# Mutating a nanobody against an ABM domain protein

The target is an ABM domain-containing protein from Gammaproteobacteria. The site is a stretch of helix with neighboring loops and strands, offering acidic, basic and hydrophobic side chains.

Target sequence: MFFIEVFERVHRDRESEYLQLSRDNDIIVRQNEPGMLIHIQTRVAEDDVSVTYRWQETYTDVDAFRLHRQTPNVQAHMEQLADGILVEPISIVVYCDWPEERQRKWLERTENLSFATLASGYLR

Starting nanobody: QVQLVESGGGLVQAGGSLRLSCAASGFTLSDYAAAWYRQAPGKEREWVAAIRRDGGTTKYADSVKGRFTISRDNAKNTVYLQMNSLKPEDTAVYYCYVIGDDQYWGQGTQVTVSA

Numbering runs sequentially along each chain, not by an antibody scheme. Every structure and binding change here is computed, not measured. Each round mutates the parent sequence, the best design so far, and is compared with it.

## Round 1: Y97F+Y104R

Is Y97F+Y104R a weaker or stronger partner for the target?

Prediction: Weaker, it appears. In the parent's CDR3, Tyr97 rests on target Pro89, while Tyr104 lies against target Arg109 and hydrogen-bonds to its backbone. A second arginine there could repel, but the variant has no reliable pose to check. The parent stays.

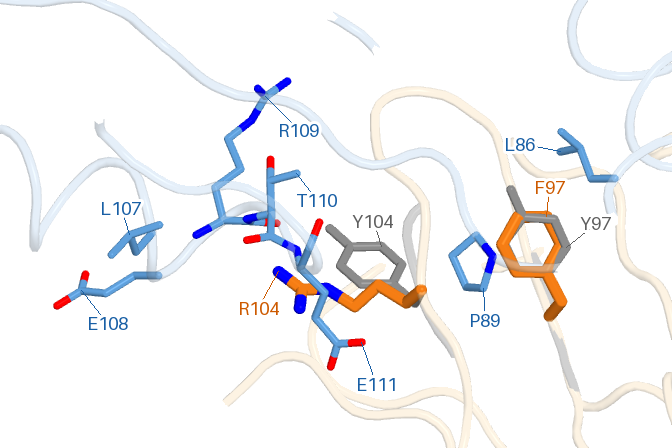
Y97F and Y104R near target Pro89 and Arg109, overlaid on the parent's pose, with old side chains gray, new ones orange and target residues blue. Each close-up shows one of several predicted models, with close polar atoms joined by dashes; the text follows the consensus of the predictions, so the two can differ.

## Round 2: Y97T+D102T

What effect should we expect from Y97T+D102T?

Prediction: It is expected to diminish binding. Threonine offers neither the ring that covers target Pro89 nor the charge that pairs the binder's Asp102 with target Arg109. Either loss could matter, though the placement is uncertain. Both mutations are dropped.

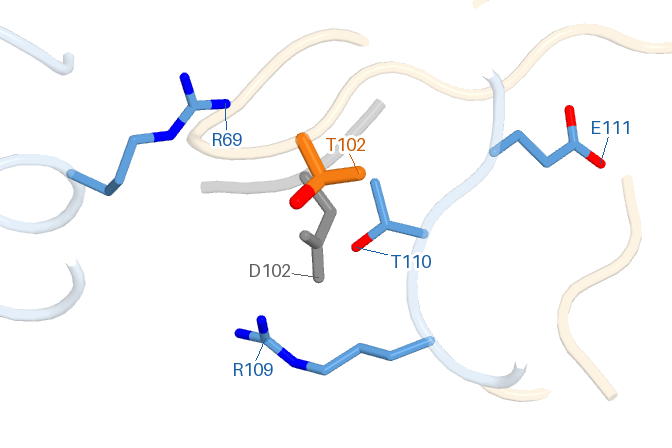
D102T near target Arg109 and Thr110, overlaid on the parent's pose.

## Round 3: R53Y+Y104K

Is R53Y+Y104K worth keeping?

Prediction: No, binding declines with it. The parent's Arg53, in CDR2, hydrogen-bonds to target Gln75 and forms a salt bridge with Glu79. Tyrosine cannot supply that charge, and lysine at 104 might repel target Arg109. No dependable pose emerges to tell these explanations apart.

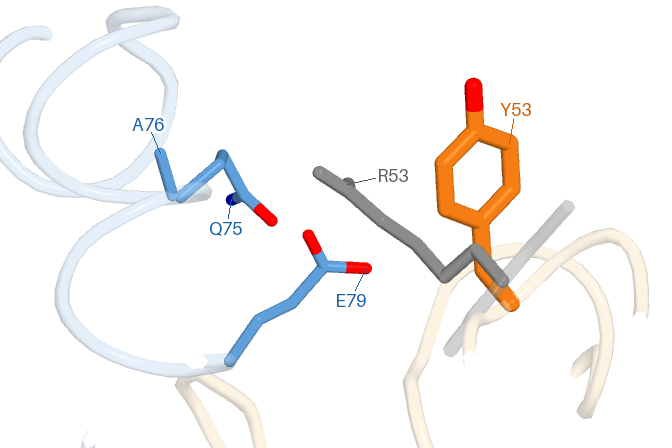
R53Y near target Gln75 and Glu79, overlaid on the parent's pose.

## Round 4: K59R+D101H

Does K59R+D101H make a weaker or stronger partner?

Prediction: Apparently weaker, so the parent stands. Its CDR2 Lys59 pairs with target Asp83, and arginine preserves that charge. Its CDR3 Asp101 only grazes target Arg69, Gln70 and Gln75. These contacts don't explain the decline, and the variant's position is unresolved.

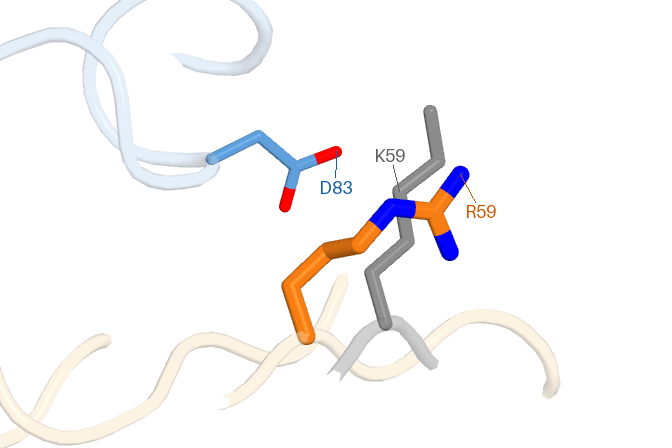
K59R beside target Asp83.

## Round 5: I99L+Q103H

How should I99L+Q103H affect binding?

Prediction: Binding is expected to fall. In the parent's CDR3, Ile99 touches target Met78, and Gln103 lies against target Ile90, hydrogen-bonding to its backbone. Leucine branches differently and histidine is more rigid, so either might spoil the fit, but there is no trustworthy pose. Neither is kept.

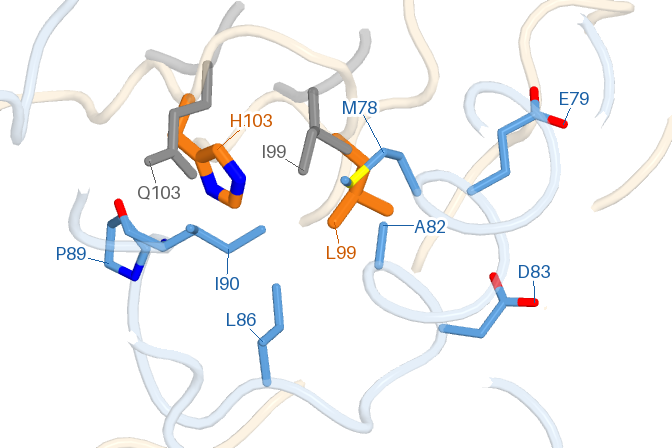
I99L and Q103H near target Met78 and Ile90, overlaid on the parent's pose.

## Round 6: D31E+R52G+Q103L

Does D31E+R52G+Q103L earn a place?

Prediction: No, binding drops. The parent's Asp31, in CDR1, has no lasting contact, but its CDR2 Arg52 leans on target Glu79 and forms a salt bridge with Asp83. Glycine removes that side chain, and leucine at 103 has no polar tip. Both are plausible costs, although the model cannot place this variant reliably.

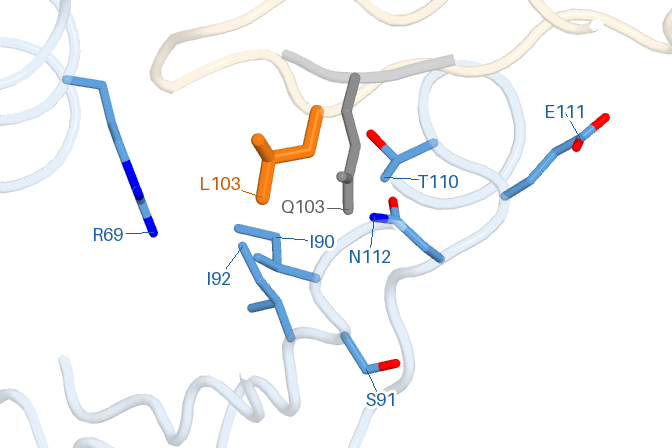
Q103L near target Ile90, Glu111 and Asn112.

## Round 7: R52Y+D101E+Q103K

Is the R52Y+D101E+Q103K variant weaker or stronger?

Prediction: Weaker, it seems, and it is set aside. Tyrosine gives up the binder's salt bridge to target Asp83, glutamate lengthens the peripheral Asp101, and lysine replaces the amide beside target Ile90 with a charge. With no settled pose, the cause stays open.

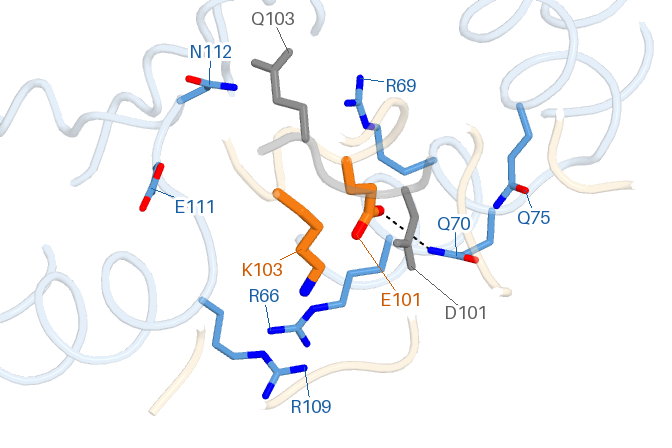
D101E and Q103K near target Arg69, Glu111 and Asn112.

## Round 8: A33Y+I99M

What is the expected effect of A33Y+I99M?

Prediction: It should greatly enhance binding. In CDR1, the small Ala33 touches only target Glu79. Tyr33 spreads across Glu79, Ala82 and Asp83, hydrogen-bonding to Asp83 and the backbone of Ala82. The flexible Met99 keeps target Met78 and also reaches Glu79.

Elsewhere, the binder's Asp102 settles against target Thr110, its Gln103 and Trp105 engage Glu111, and its Glu44 is no longer near the like-charged target Asp47. Filling space with a ring that also hydrogen-bonds plausibly helps, but the mutations share the credit. This becomes the parent sequence.

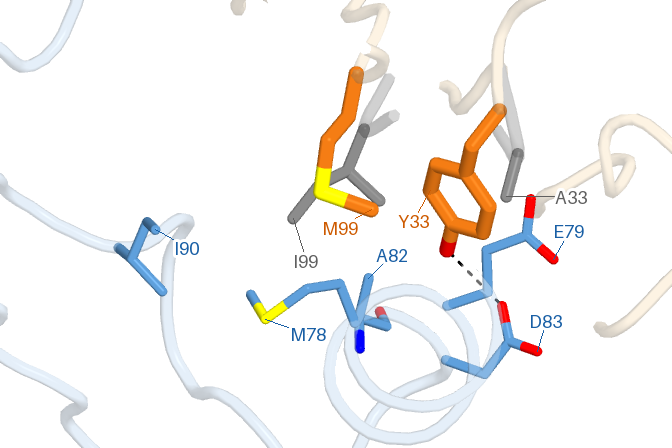
A33Y and I99M against target Met78, Glu79, Ala82 and Asp83.

## Round 9: R52H+Y104I

Would R52H+Y104I be worth adopting?

Prediction: Yes, binding improves, and both mutations carry forward. Binder His52 trades arginine's salt bridge for packing and hydrogen bonds with both target Glu79 and Asp83. Ile104 loses tyrosine's hold on target Arg109, and the binder's Trp105 loses a backbone hydrogen bond to Glu111. The compact histidine may fit well enough to outweigh those losses, though it is not tested alone.

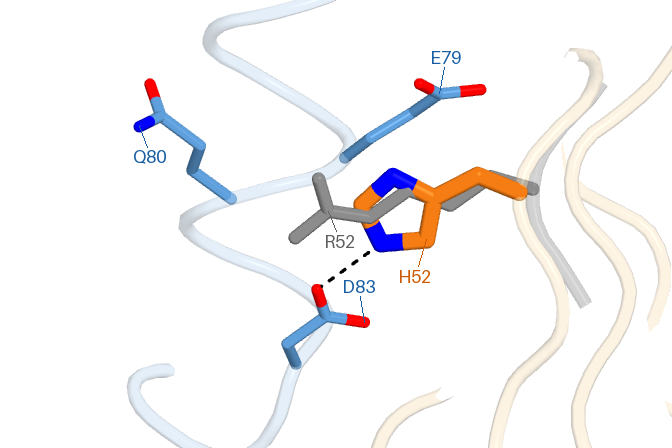
R52H beside target Glu79 and Asp83.

## Round 10: H52R+D101L+Q103S

Does H52R+D101L+Q103S bind more weakly or more strongly?

Prediction: Much more weakly, it appears. Binder Arg52 regains the salt bridge to target Asp83 but gives up histidine's hydrogen bonding to Glu79. Leu101 swaps a backbone hydrogen bond to target Arg69 for packing on Phe65, Arg66 and Arg69. Ser103 seems too short to replace glutamine's contacts with target Ile90 and Asn112. The parent is unchanged.

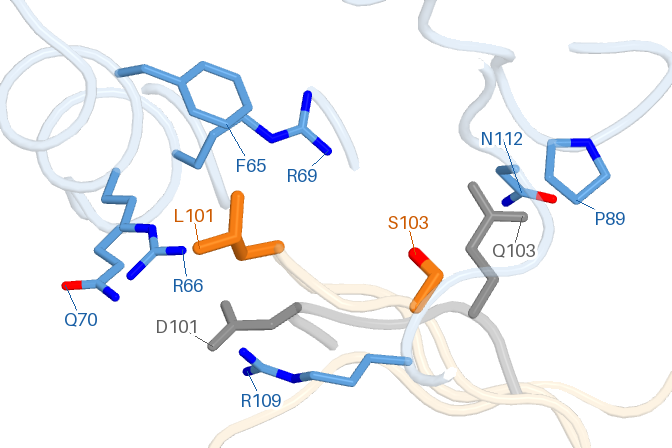
D101L and Q103S near target Phe65, Arg66, Arg69 and Asn112.

## Round 11: T28A+D101A+I104Y

What should T28A+D101A+I104Y do to binding?

Prediction: It is expected to enhance binding. Position 28, in CDR1, has no stable contact before or after, and Ala101 only brushes target Arg69, losing the backbone hydrogen bond. Tyr104, however, recovers its packing and hydrogen bond at target Arg109.

The binder's Arg53 and Trp105 also regain hydrogen bonds to target Gln75 and Glu111, respectively, while its Met99 leaves Glu79. The restored tyrosine is the likeliest contributor, without being isolated. All three mutations enter the parent sequence.

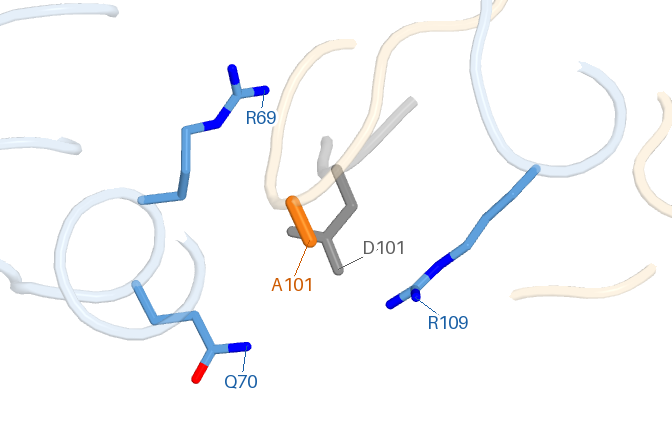
D101A near target Arg69, Gln70 and Arg109.

## Round 12: A101L+D102A+Y104Q

Is A101L+D102A+Y104Q one to keep?

Prediction: No, binding declines. Ala102 forfeits the salt bridge to target Arg109, Gln104 loses the ring's packing and hydrogen bond there, and Leu101 merely skims Arg109 and Thr110. The binder's framework Tyr37 also leaves target Pro89. Releasing Arg109 from both sides probably loosens CDR3.

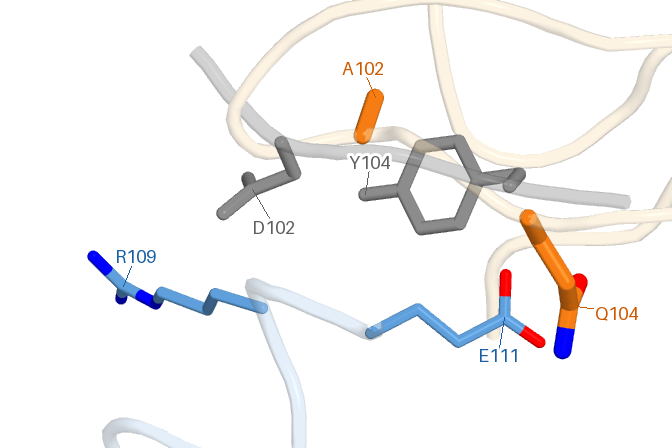
D102A and Y104Q near target Arg109 and Glu111, with the parent overlaid on the new pose.

## Round 13: M99Y+Q103H

Is M99Y+Q103H a weaker or stronger partner?

Prediction: Far weaker, it appears, and the nanobody docks differently. Tyr99 leaves target Met78 for Asn25, Ile28, Asn73 and Ala76. His103 meets target Ile28 and Asn32, abandoning Gln103's hydrogen bonds to Ile90, Thr110, Glu111 and Asn112. The rings may not fit the original arrangement. Both are discarded.

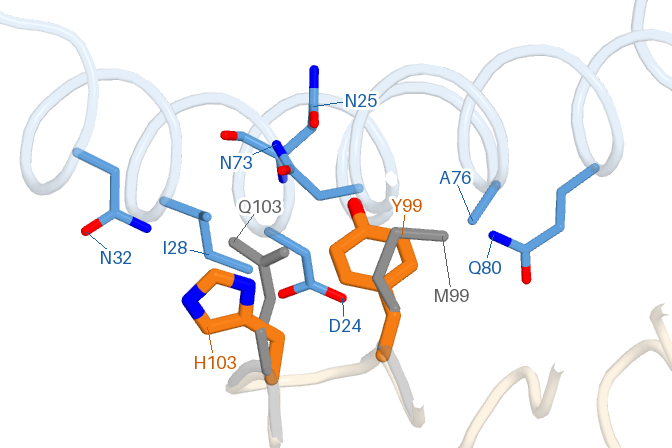
M99Y and Q103H near target Asn25, Ile28 and Asn32, with the parent overlaid on the new pose.

## Round 14: Y33W+Y97P+Y104R

What can we expect of Y33W+Y97P+Y104R?

Prediction: It should sharply diminish binding, so the parent remains. Tryptophan lacks the hydroxyl that Tyr33 offers target Asp83. Proline removes the aromatic ring from target Pro89 and could distort the binder's strand, while Arg104 may repel target Arg109. These are inferences, since no convincing pose is found.

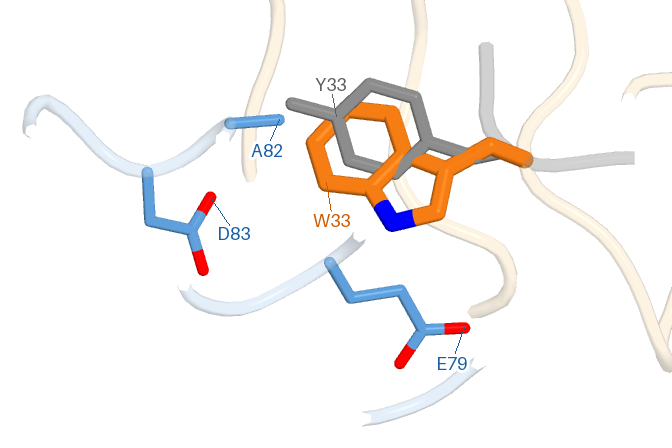
Y33W near target Glu79, Ala82 and Asp83.

## Round 15: Y33K+Q103T

Should Y33K+Q103T be adopted?

Prediction: No, binding falls steeply. Lysine might seem suited to target Glu79 and Asp83, but it lacks Tyr33's flat packing surface. Threonine probably cannot span Gln103's reach from target Ile90 to Asn112. How this variant sits is unclear.

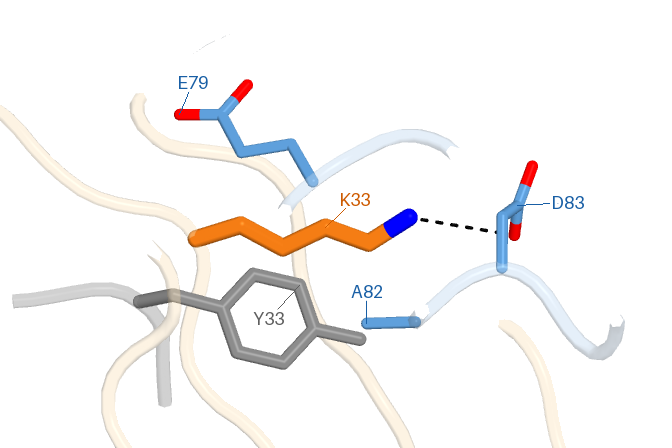
Y33K near target Glu79, Ala82 and Asp83.

## Round 16: H52R+A101L+Q103S

Does H52R+A101L+Q103S weaken or strengthen the pairing?

Prediction: It appears to weaken it. Binder Arg52 again forms a salt bridge with target Asp83, and Leu101 gains a backbone hydrogen bond to target Arg69 and packing on Gln70. But Ser103 loses glutamine's network, and the binder's Trp105 loses its hydrogen bond to target Glu111. As in round 10, the gains seem insufficient, and the parent stays.

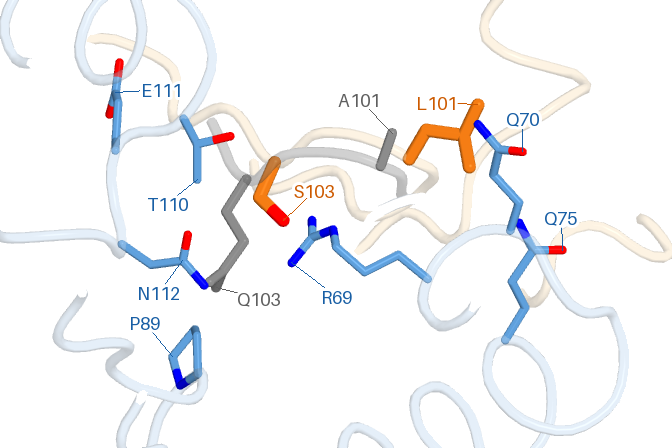
A101L and Q103S near target Arg69, Gln70, Thr110 and Glu111.

## Round 17: R53Q+G100Q+Q103I

How is R53Q+G100Q+Q103I expected to change binding?

Prediction: It should reduce it greatly. Gln53 lacks the charge that pairs with target Glu79, and Ile103 cannot make side-chain hydrogen bonds. The parent's CDR3 Gly100 bonds to target Arg69 through its backbone, which an added side chain might disturb. No pose is secure enough to confirm this, and none of the three is kept.

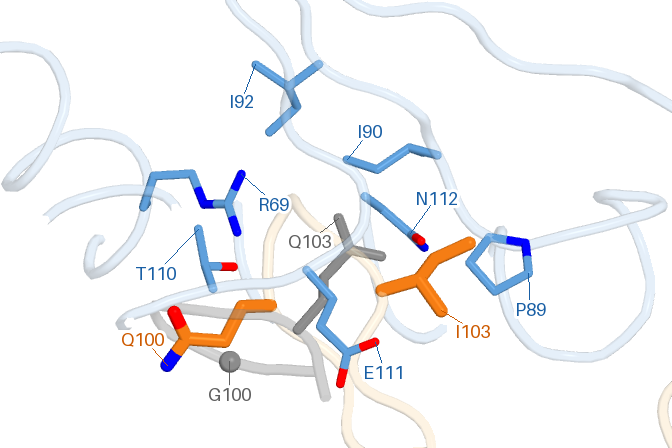
G100Q and Q103I near target Arg69, Ile90 and Asn112, overlaid on the parent's pose.

## Round 18: Y97I+M99L

Is Y97I+M99L worth carrying forward?

Prediction: No, binding declines sharply. Both replacements are hydrophobic, but their branched shapes may fit target Pro89 and Met78 less well than the parent's Tyr97 and Met99. The variant's orientation remains uncertain.

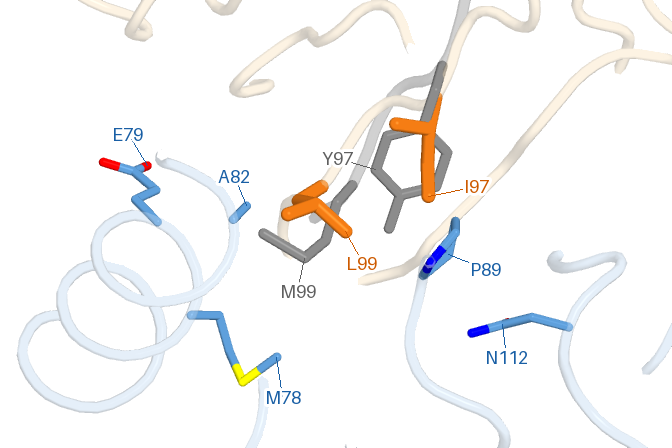
Y97I and M99L near target Met78 and Pro89.

## The final design

The best design comes from round 11 and carries T28A+A33Y+R52H+I99M+D101A. It is predicted to bind far better than the start, with a confidently modelled interface.

Final sequence: QVQLVESGGGLVQAGGSLRLSCAASGFALSDYYAAWYRQAPGKEREWVAAIHRDGGTTKYADSVKGRFTISRDNAKNTVYLQMNSLKPEDTAVYYCYVMGADQYWGQGTQVTVSA

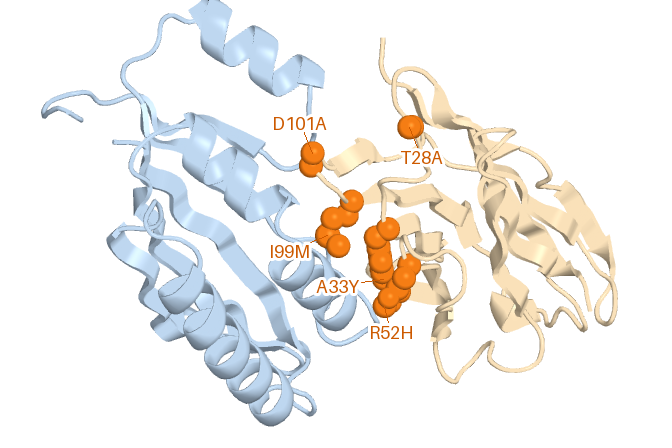
The final complex, with the target pale blue, the binder pale orange and side chains that differ from the start as orange spheres.

## What this target wants

Around target Glu79, Ala82 and Asp83, the predictions favor rings that both pack and hydrogen-bond, the binder's Tyr33 and His52, with Arg53 supplying a positive charge for Glu79. The binder's Trp47 and Lys59 also rest against Asp83, and its framework Glu44 pairs with target Arg9.

On the hydrophobic patch, they favor a flexible Met99 against target Met78 and the aromatic Tyr37, Tyr97 and Trp105 around target Pro89.

In CDR3, they favor Gly100 near target Arg69, a small Ala101, and an acidic Asp102 with an aromatic Tyr104 at target Arg109. Gln103 provides a long, neutral amide between target Ile90 and Asn112.

The modelled results argue against replacing binder Tyr97 or Gln103, since every variant doing so fares worse. They also discourage positive charge at 104, leucine or tyrosine at 99, and tryptophan or lysine at 33. Every round changes several residues, so these preferences are inferred from combinations.